# Minibinder variants against a Serratia DUF7480 domain-containing protein

Target, a DUF7480 domain-containing protein from Serratia: MNKWILSGAILSLTGCPGPMVPVTLTLPAQAAVVDNRVCITVPAEEGEKVFSAQFGSDAGQEMYKTFGDADTQLKAIKGACLPTFGFAFQPDNTYAVYYRLEKSAREKGRLFAASFSLTQDNNGRLQIVQYQR

Starting binder: GNFFNLEKGLGLDAVGYEIEQIGLPEDKEEKIEFVEMYFILALRALKKLDPSSPDALFLRVQIKHIIHFLKEKYPDIDWDKLFEKAKRKVNQ

Co-folded model of the target and the binder:
Amino acid sequence: MNKWILSGAILSLTGCPGPMVPVTLTLPAQAAVVDNRVCITVPAEEGEKVFSAQFGSDAGQEMYKTFGDADTQLKAIKGACLPTFGFAFQPDNTYAVYYRLEKSAREKGRLFAASFSLTQDNNGRLQIVQYQR
Amino acid sequence: GNFFNLEKGLGLDAVGYEIEQIGLPEDKEEKIEFVEMYFILALRALKKLDPSSPDALFLRVQIKHIIHFLKEKYPDIDWDKLFEKAKRKVNQ
């Protein structure tokens, strides 16, 4: 784990006050292998839908997809694999994924994220190592 | 626990939380100042990370996510221009 260490001079230049409440901006998503495919799950609440999804890899793959108010394409179901919209997860790469879930576009949503690497063992089975944040 | 926490508790997670969950100030200039602070802090953190590391990847994706969110929520502000401004400040 690489920790960012600030020198006193750098801290003086930033001058930023700390928040009163420790916060984690994103809620944890879980990344697992199901049926030899990458499966992202979240503790979705009833009525939540996928409003946006963002993917990136260390190989430079990127995808960003949004759904508007009238778009009810995909309900988020607790414990079910979220859609990946054809994003290609390949072994020997590292990925970061973001999902925003909303009950409606007029309400604040919940942002879920995971960071993980994908490998393949000698039997062709995919394996995930998820990074803690 | 947060990977990007800063020593004083004003970390990238805290600033991003204000942007997405609490909301930005209604005043346009205050909005710009707050987001510019986030970009500068994120870029400084990114500059200290190994570019090939998982942490650098996560941070790059987070920055892109925030920019996409800002463009959706506040389309009247040129967030790409602001991000380029922040890059210049960090490289001085």
């Amino acid at each position: 784990m690489n920790k960012w260490i600030l020198s006193g001079a750098i801290l003086s230049l930033t001058g930023c006050p700390g928040p009163m409440v420790p916060v984690t901006l994103t809620l944890p998503a879980q990344a697992a292998v199901v049926d030899n495919r990458v499966c992202i799950t979240v503790p979705a609440e009833e009525g939540e839908k996928v409003f946006s999804a963002q993917f990136g890899s260390d190989a430079g793959q990127e995808m960003y997809k949004t759904f508007g108010d009238a778009d009810t394409q995909l309900k988020a179901i607790k414990g079910a694999c979220l859609p990946t919209f054809g994003f290609a997860f390949q072994p020997d790469n590292t990925y970061a994924v973001y999902y925003r879930l909303e009950k409606s576009a007029r309400e604040k949503g919940r942002l879920f994220a995971a960071s993980f690497s994908l490998t393949q063992d000698n039997n062709g089975r995919l394996q995930i190592v998820q990074y803690q944040r | 626990g947060n990977f990007f926490n800063l020593e004083k508790g004003l970390g990238l997670d805290a600033v991003g939380y204000e942007i997405e969950q609490i909301g930005l100030p209604e005043d346009k200039e205050e909005k710009i100042e707050f987001v510019e602070m986030y970009f500068i802090l994120a870029l400084r953190a990114l500059k200290k990370l190994d570019p090939s590391s998982p942490d650098a990847l996560f941070l790059r994706v987070q920055i892109k996510h925030i920019i996409h969110f800002l463009k959706e929520k506040y389309p009247d502000i040129d967030w790409d221009k602001l991000f380029e401004k922040a890059k210049r400040k960090v490289n001085q």

All structures and outcomes here were computed, and none was measured in an experiment.

## p.Glu20Asp/p.Phe69Gln

All told, the p.Glu20Asp/p.Phe69Gln mutant was predicted to bind more strongly than the starting design, and it became the incumbent. The start could not be placed reliably on the target. In the mutant, Asp20 on helix 1 formed a salt bridge with target Arg100, while Gln69 on helix 3 grazed target Ser52, Tyr64 and Arg100. Both side chains plausibly suited this polar patch, but neither change was tested alone.

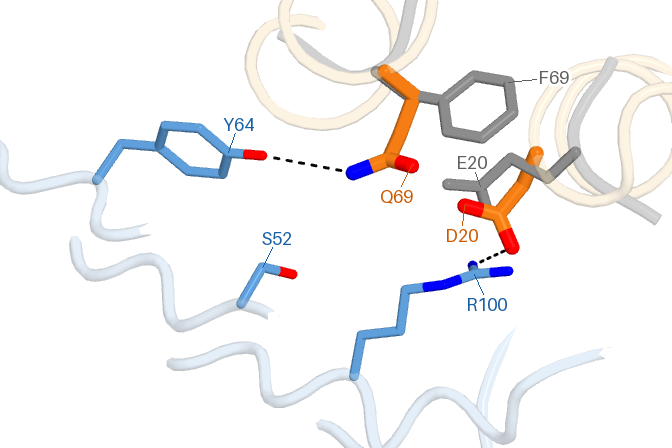
p.Glu20Asp/p.Phe69Gln, with the old binder laid onto the new pose: old side chains gray, new ones orange, and target Ser52, Tyr64 and Arg100 blue. Throughout, dashed lines are the polar contacts of just the one model drawn; the text follows the consensus of the predictions, so the two can differ.

## p.Gln21Arg

The change p.Gln21Arg yielded a binder expected to grip far less firmly than the incumbent. Gln21, on helix 1, had rested against target Lys108, whereas the mutant had no dependable placement. Repulsion between arginine and that lysine may have contributed.

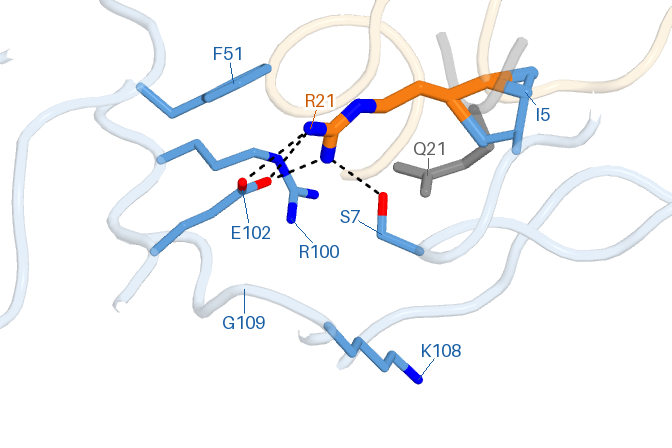
p.Gln21Arg near target Arg100, Glu102, Lys108 and Gly109.

## p.Leu41Phe/p.Pro54Leu/p.Gln62Val

In the prediction, p.Leu41Phe/p.Pro54Leu/p.Gln62Val made a much looser binder than the incumbent. On helix 3, Pro54 had met target Thr94 and Tyr131, and Gln62 had met target Leu25; Leu41, on helix 2, had no regular partner. No credible complex remained, and the loss could not be assigned to any one change.

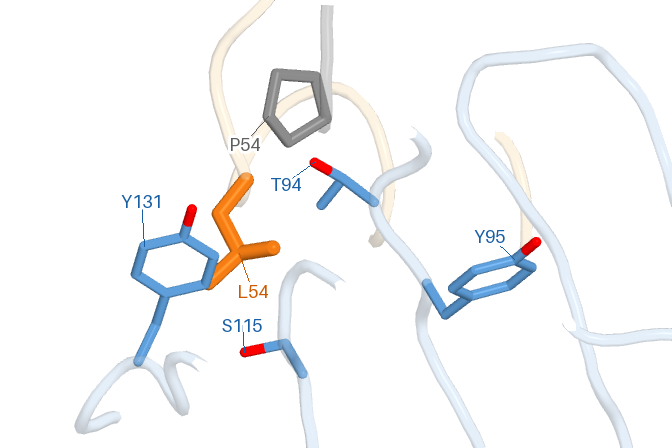
p.Pro54Leu beside target Thr94, Tyr95, Ser115 and Tyr131.

## p.Leu57Ala

The prediction flagged p.Leu57Ala as probably far looser than the incumbent. Leu57, on helix 3, had lain across target strand residues Ser57, Thr94, Tyr95 and Ala96. With alanine the binder's position became uncertain, presumably because a methyl group could not cover that surface.

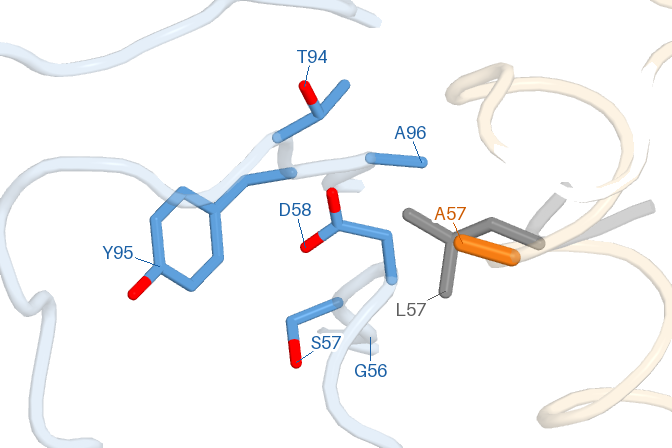
p.Leu57Ala against target Ser57, Thr94, Tyr95 and Ala96.

## p.Leu57Met

As for p.Leu57Met, the mutant was modelled to bind much like the incumbent, so leucine stayed. Methionine reached the same target residues, while the binder shifted and its His65 gained a hydrogen bond to target Gln54. Read alongside alanine, this suggested that position 57 needed hydrophobic bulk more than an exact shape.

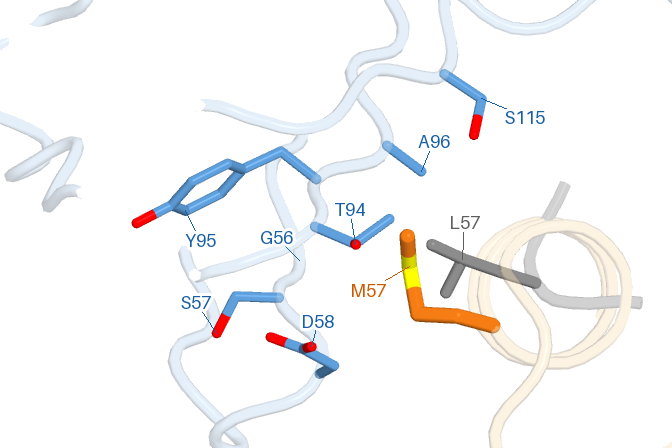
p.Leu57Met against target Ser57, Thr94, Tyr95 and Ala96.

## p.Asp20Gln/p.Pro54Ser

In the p.Asp20Gln/p.Pro54Ser mutant, predicted recognition of the target was poorer than in the incumbent. No trustworthy arrangement emerged. Glutamine lacked the charge that Asp20 had paired with target Arg100, and serine lacked the ring that had met target Thr94 and Tyr131. Either loss could have mattered.

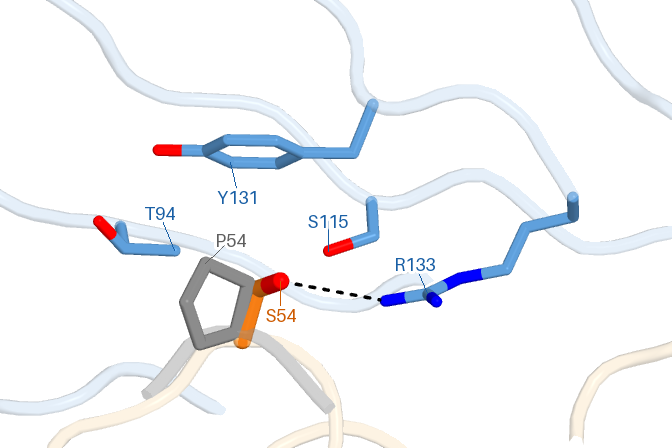
p.Pro54Ser near target Thr94, Ser115, Tyr131 and Arg133.

## p.Gly16Val/p.Glu18Gln

Overall, the p.Gly16Val/p.Glu18Gln mutant was predicted to bind about as strongly as the incumbent, and it was not kept. On helix 1, position 16 traded a faint contact with target Leu25 for one with Leu111, and position 18 had no lasting partner in either form. The binder shifted, but both sites appeared peripheral.

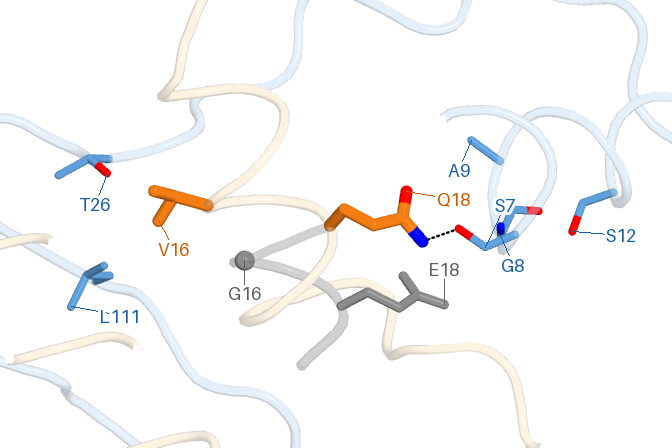
p.Gly16Val/p.Glu18Gln with target Ser7, Ser12, Thr26 and Leu111.

## p.Phe58Met

The change p.Phe58Met yielded a binder expected to grip far more firmly, and it replaced the incumbent. Phe58, on helix 3, had contacted target Tyr98, Ala113 and Arg133. Methionine kept these, added target Ala96, Ala114 and Ser115, and made a backbone hydrogen bond to Tyr98. Its flexible chain probably fitted over the small strand residues better than a rigid ring.

As the binder resettled, Asp20 gained a backbone hydrogen bond to target Arg100, Val61 reached target Gly56 and Gln62 reached target Tyr98, although Pro54 left target Thr94.

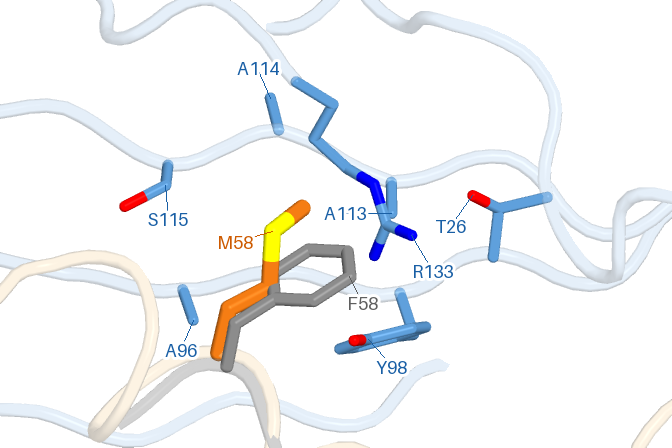
p.Phe58Met among target Ala96, Tyr98, Ala113, Ala114, Ser115 and Arg133.

## p.Phe3Tyr/p.Gly9Ile

By computation, p.Phe3Tyr/p.Gly9Ile made a much looser binder than the new incumbent. Neither loop position held the target consistently, before or after, so the effect seemed indirect. The binder moved: Asp20 lost its contact with target Leu25 and its backbone hydrogen bond to Arg100, and Phe34 parted from target Trp4.

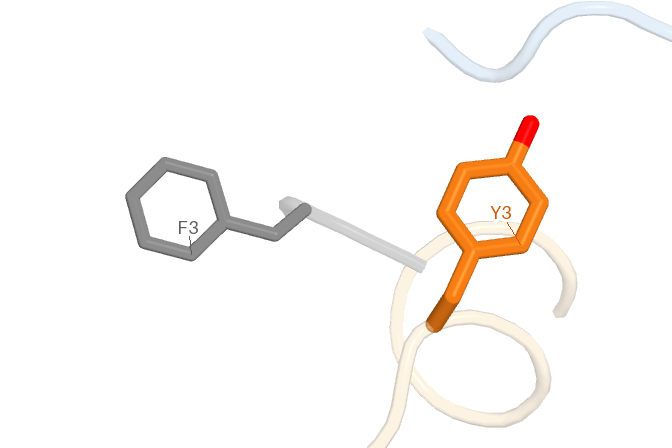
p.Phe3Tyr, with the old binder laid onto the new pose and no target residue close enough to draw.

## p.Phe3Tyr/p.Gly9Ile/p.His65Gly

The prediction marked p.Phe3Tyr/p.Gly9Ile/p.His65Gly as probably far looser than the incumbent. His65, on helix 3, had pressed against target Gln54 and Leu111, while glycine only brushed Gln54 and Tyr64. Binder Asp20 and Phe34 lost the same contacts as in the previous mutant. New ones, from Glu18 to target Arg100 and from Asp55 to target Tyr131, evidently did not compensate.

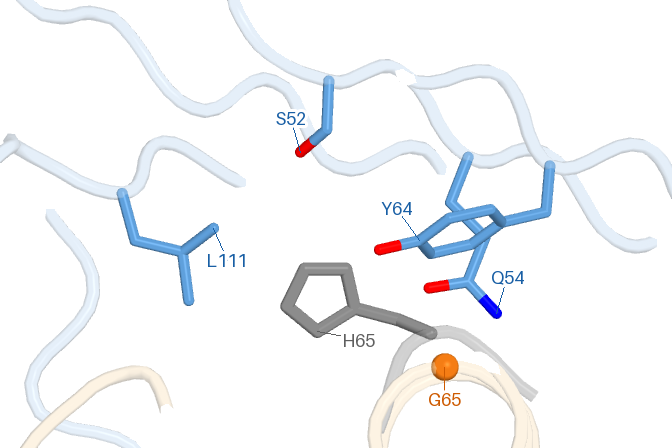
p.His65Gly near target Ser52, Gln54, Tyr64 and Leu111.

## p.Gln21Val

With p.Gln21Val, the binder was modelled to hold far more loosely than the incumbent. Gln21 had lain against target Gly109; valine met Lys108 and Leu111 instead. In the shifted complex, binder His65 gained contacts, but Met58 lost its hold on target Tyr98 and Asp20 left target Leu25. Since arginine and valine both fared badly, charge alone seemed an insufficient explanation, and the site may have preferred a neutral, polar side chain.

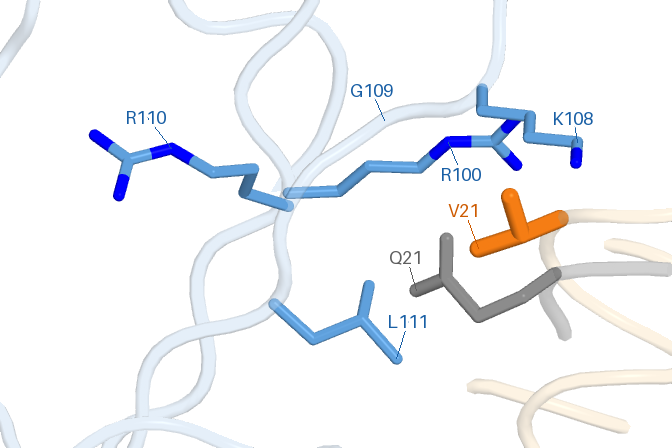
p.Gln21Val beside target Lys108, Gly109, Arg110 and Leu111.

## p.Gly1Ser/p.Tyr17Ile/p.Gln62Phe

In the p.Gly1Ser/p.Tyr17Ile/p.Gln62Phe mutant, computed recognition was poorer than in the incumbent. Position 1 only skimmed the target in either form. Position 17, on helix 1, moved from target Val23 to Leu25, and position 62 kept target Tyr98 but exchanged Leu25 for Leu111. Binder Glu18 gained a salt bridge to target Arg100, yet hydrogen bonds from Asp20 to that arginine and from His68 to target Gln54 disappeared. No single change could be blamed.

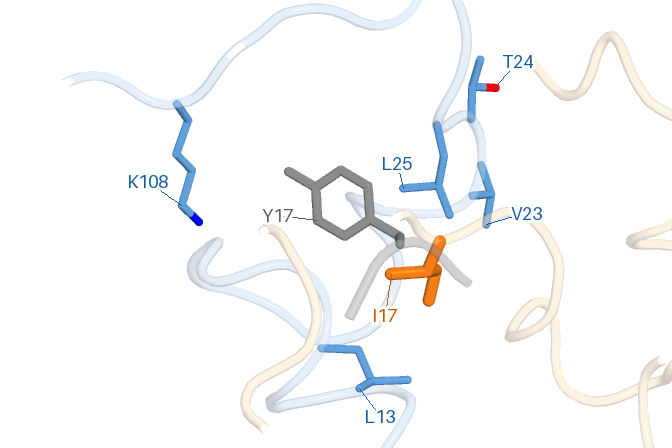
p.Tyr17Ile near target Val23, Thr24 and Leu25.

## p.Gln21Arg/p.Leu24Arg/p.Val61Asn

Taken together, p.Gln21Arg/p.Leu24Arg/p.Val61Asn gave far weaker predicted binding than the incumbent. The complex was poorly defined. Val61, on helix 3, had nestled among target Gln54, Gly56, Ala96 and Tyr98, where a polar amide might be costly to bury; loop residue Leu24 had no stable contact. However, p.Gln21Arg had already been damaging alone, so the cost of the others remained unknown.

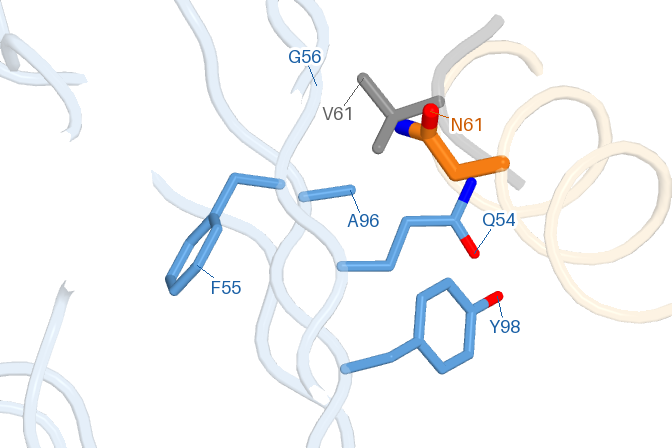
p.Val61Asn among target Gln54, Gly56, Ala96 and Tyr98.

## p.Phe3Tyr/p.His65Gly

The pair p.Phe3Tyr/p.His65Gly yielded a binder expected to grip less firmly than the incumbent. Tyr3 now reached target Met20 and Pro22, but Gly65 again made only glancing contact. Binder Tyr17 slipped off target Val23, and Asp20 and Gln62 off target Leu25. The drop was smaller than when p.Gly9Ile was also present.

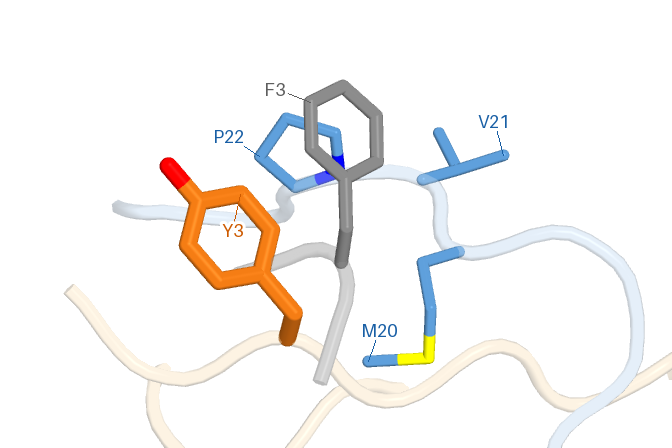
p.Phe3Tyr beside target Met20, Val21 and Pro22.

## p.His65Gly

On its own, p.His65Gly was predicted to make a looser binder than the incumbent. Histidine's packing against target Gln54 and Leu111 gave way to light contact with Gln54 and Tyr64, and binder Asp20 again lost contacts, although the binder's N-terminal loop gained some. The missing side chain therefore seemed enough to explain the previous mutant's decline.

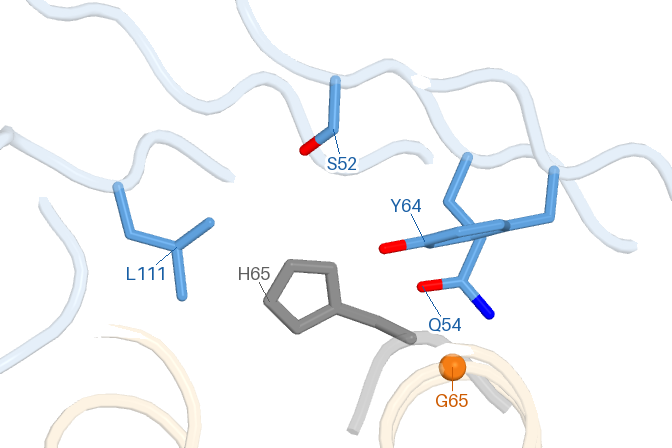
p.His65Gly with target Ser52, Gln54, Tyr64 and Leu111.

## p.Gly9Ile

The computation flagged p.Gly9Ile as probably far looser than the incumbent. The binder could no longer be positioned reliably, although Gly9 had made no persistent target contact. Contacts thus offered no explanation; perhaps the loop needed glycine's small size or backbone freedom. This change could account for the large losses in both earlier mutants that carried it.

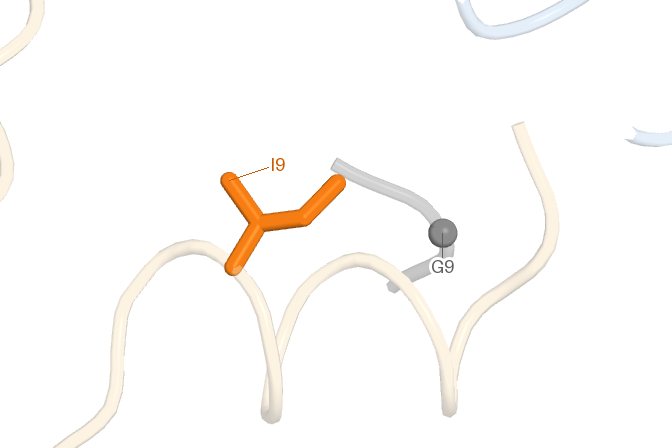
p.Gly9Ile, with the mutant laid onto the earlier design's pose and no target residue close enough to draw.

## p.Lys8Gln/p.Arg60Lys/p.Glu72Tyr

As for p.Lys8Gln/p.Arg60Lys/p.Glu72Tyr, the mutant was modelled to bind more tightly and became the incumbent. Loop position 8 and helix 3 position 60 had no sustained target contact in either form. Further along that helix, Glu72 had hydrogen-bonded to target Tyr64 and Thr66; tyrosine instead lay against target Phe51 and Gly68 and hydrogen-bonded to Asp69. Binder His65 also reached target Arg100, while Gln69 lost a hydrogen bond to target Tyr64 and Phe34 left target Trp4. Tyrosine's ring and hydroxyl offered a plausible explanation, but no mutant isolated that change.

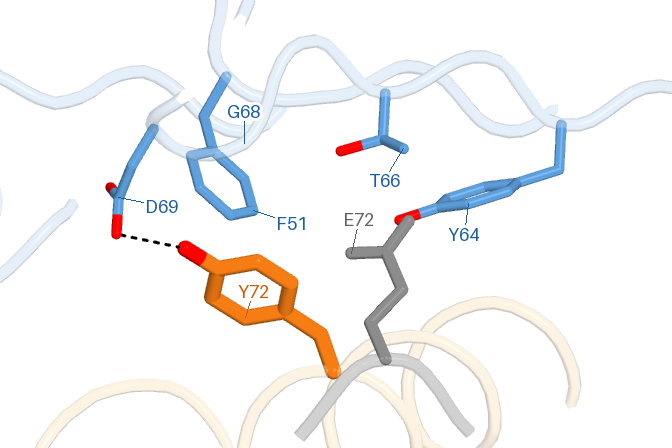
p.Glu72Tyr near target Phe51, Tyr64, Thr66, Gly68 and Asp69.

## p.Phe3Asn/p.Lys64Ile

In the p.Phe3Asn/p.Lys64Ile mutant, predicted recognition was far poorer than in the incumbent. No convincing complex formed. Lys64, on helix 3, had lain against target Gln54 and formed a salt bridge with target Glu62, which isoleucine could not replace. Phe3 had no regular partner, but its change could also have contributed.

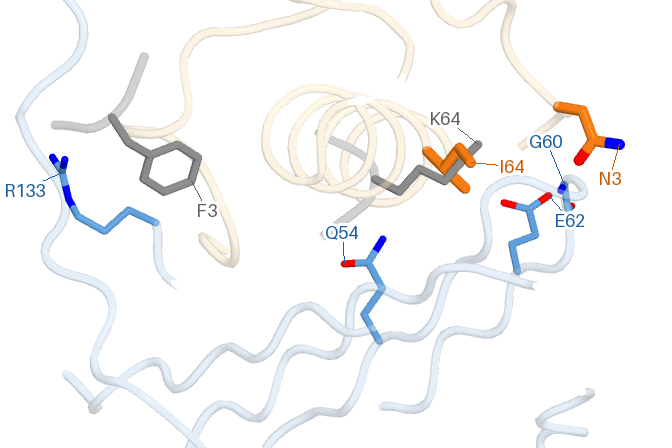
p.Phe3Asn/p.Lys64Ile with target Gln54, Gly60, Glu62 and Arg133.

## The best design and what the predictions favored

The best design carried p.Lys8Gln/p.Glu20Asp/p.Phe58Met/p.Arg60Lys/p.Phe69Gln/p.Glu72Tyr. It had a confidently modelled interface and was predicted to bind far better than the start.

Final binder: GNFFNLEQGLGLDAVGYEIDQIGLPEDKEEKIEFVEMYFILALRALKKLDPSSPDALMLKVQIKHIIHQLKYKYPDIDWDKLFEKAKRKVNQ

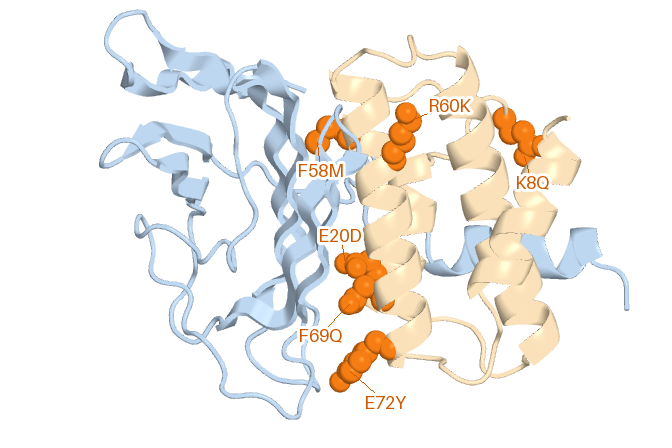
The whole final complex, with the target pale blue, the binder pale orange and side chains that differ from the start as orange spheres.

The predictions favored a binder that laid helix 3 across the target's strands. Its hydrophobic centre comprised leucine or methionine at 57, flexible methionine at 58 and, on less direct evidence, valine at 61. Around this centre, histidine at 65 did better than glycine. Lys64 paired with target Glu62, Pro54 met target Tyr131, Gln69 met target Arg100 and Tyr72 spanned target Phe51 and Asp69, though these positions were varied only in combinations.

On helix 1, the favored design set acidic Asp20 against target Arg100 and Tyr17 against target Val23 and Leu25. It also kept neutral, polar Gln21, which in the final complex hydrogen-bonded to the backbone of target Leu25.

The predictions argued against trimming binder position 57 to alanine or 65 to glycine, restoring phenylalanine at 58, or placing arginine or valine at 21. They also favored glycine over isoleucine at 9, even though that residue made no lasting contact with the target.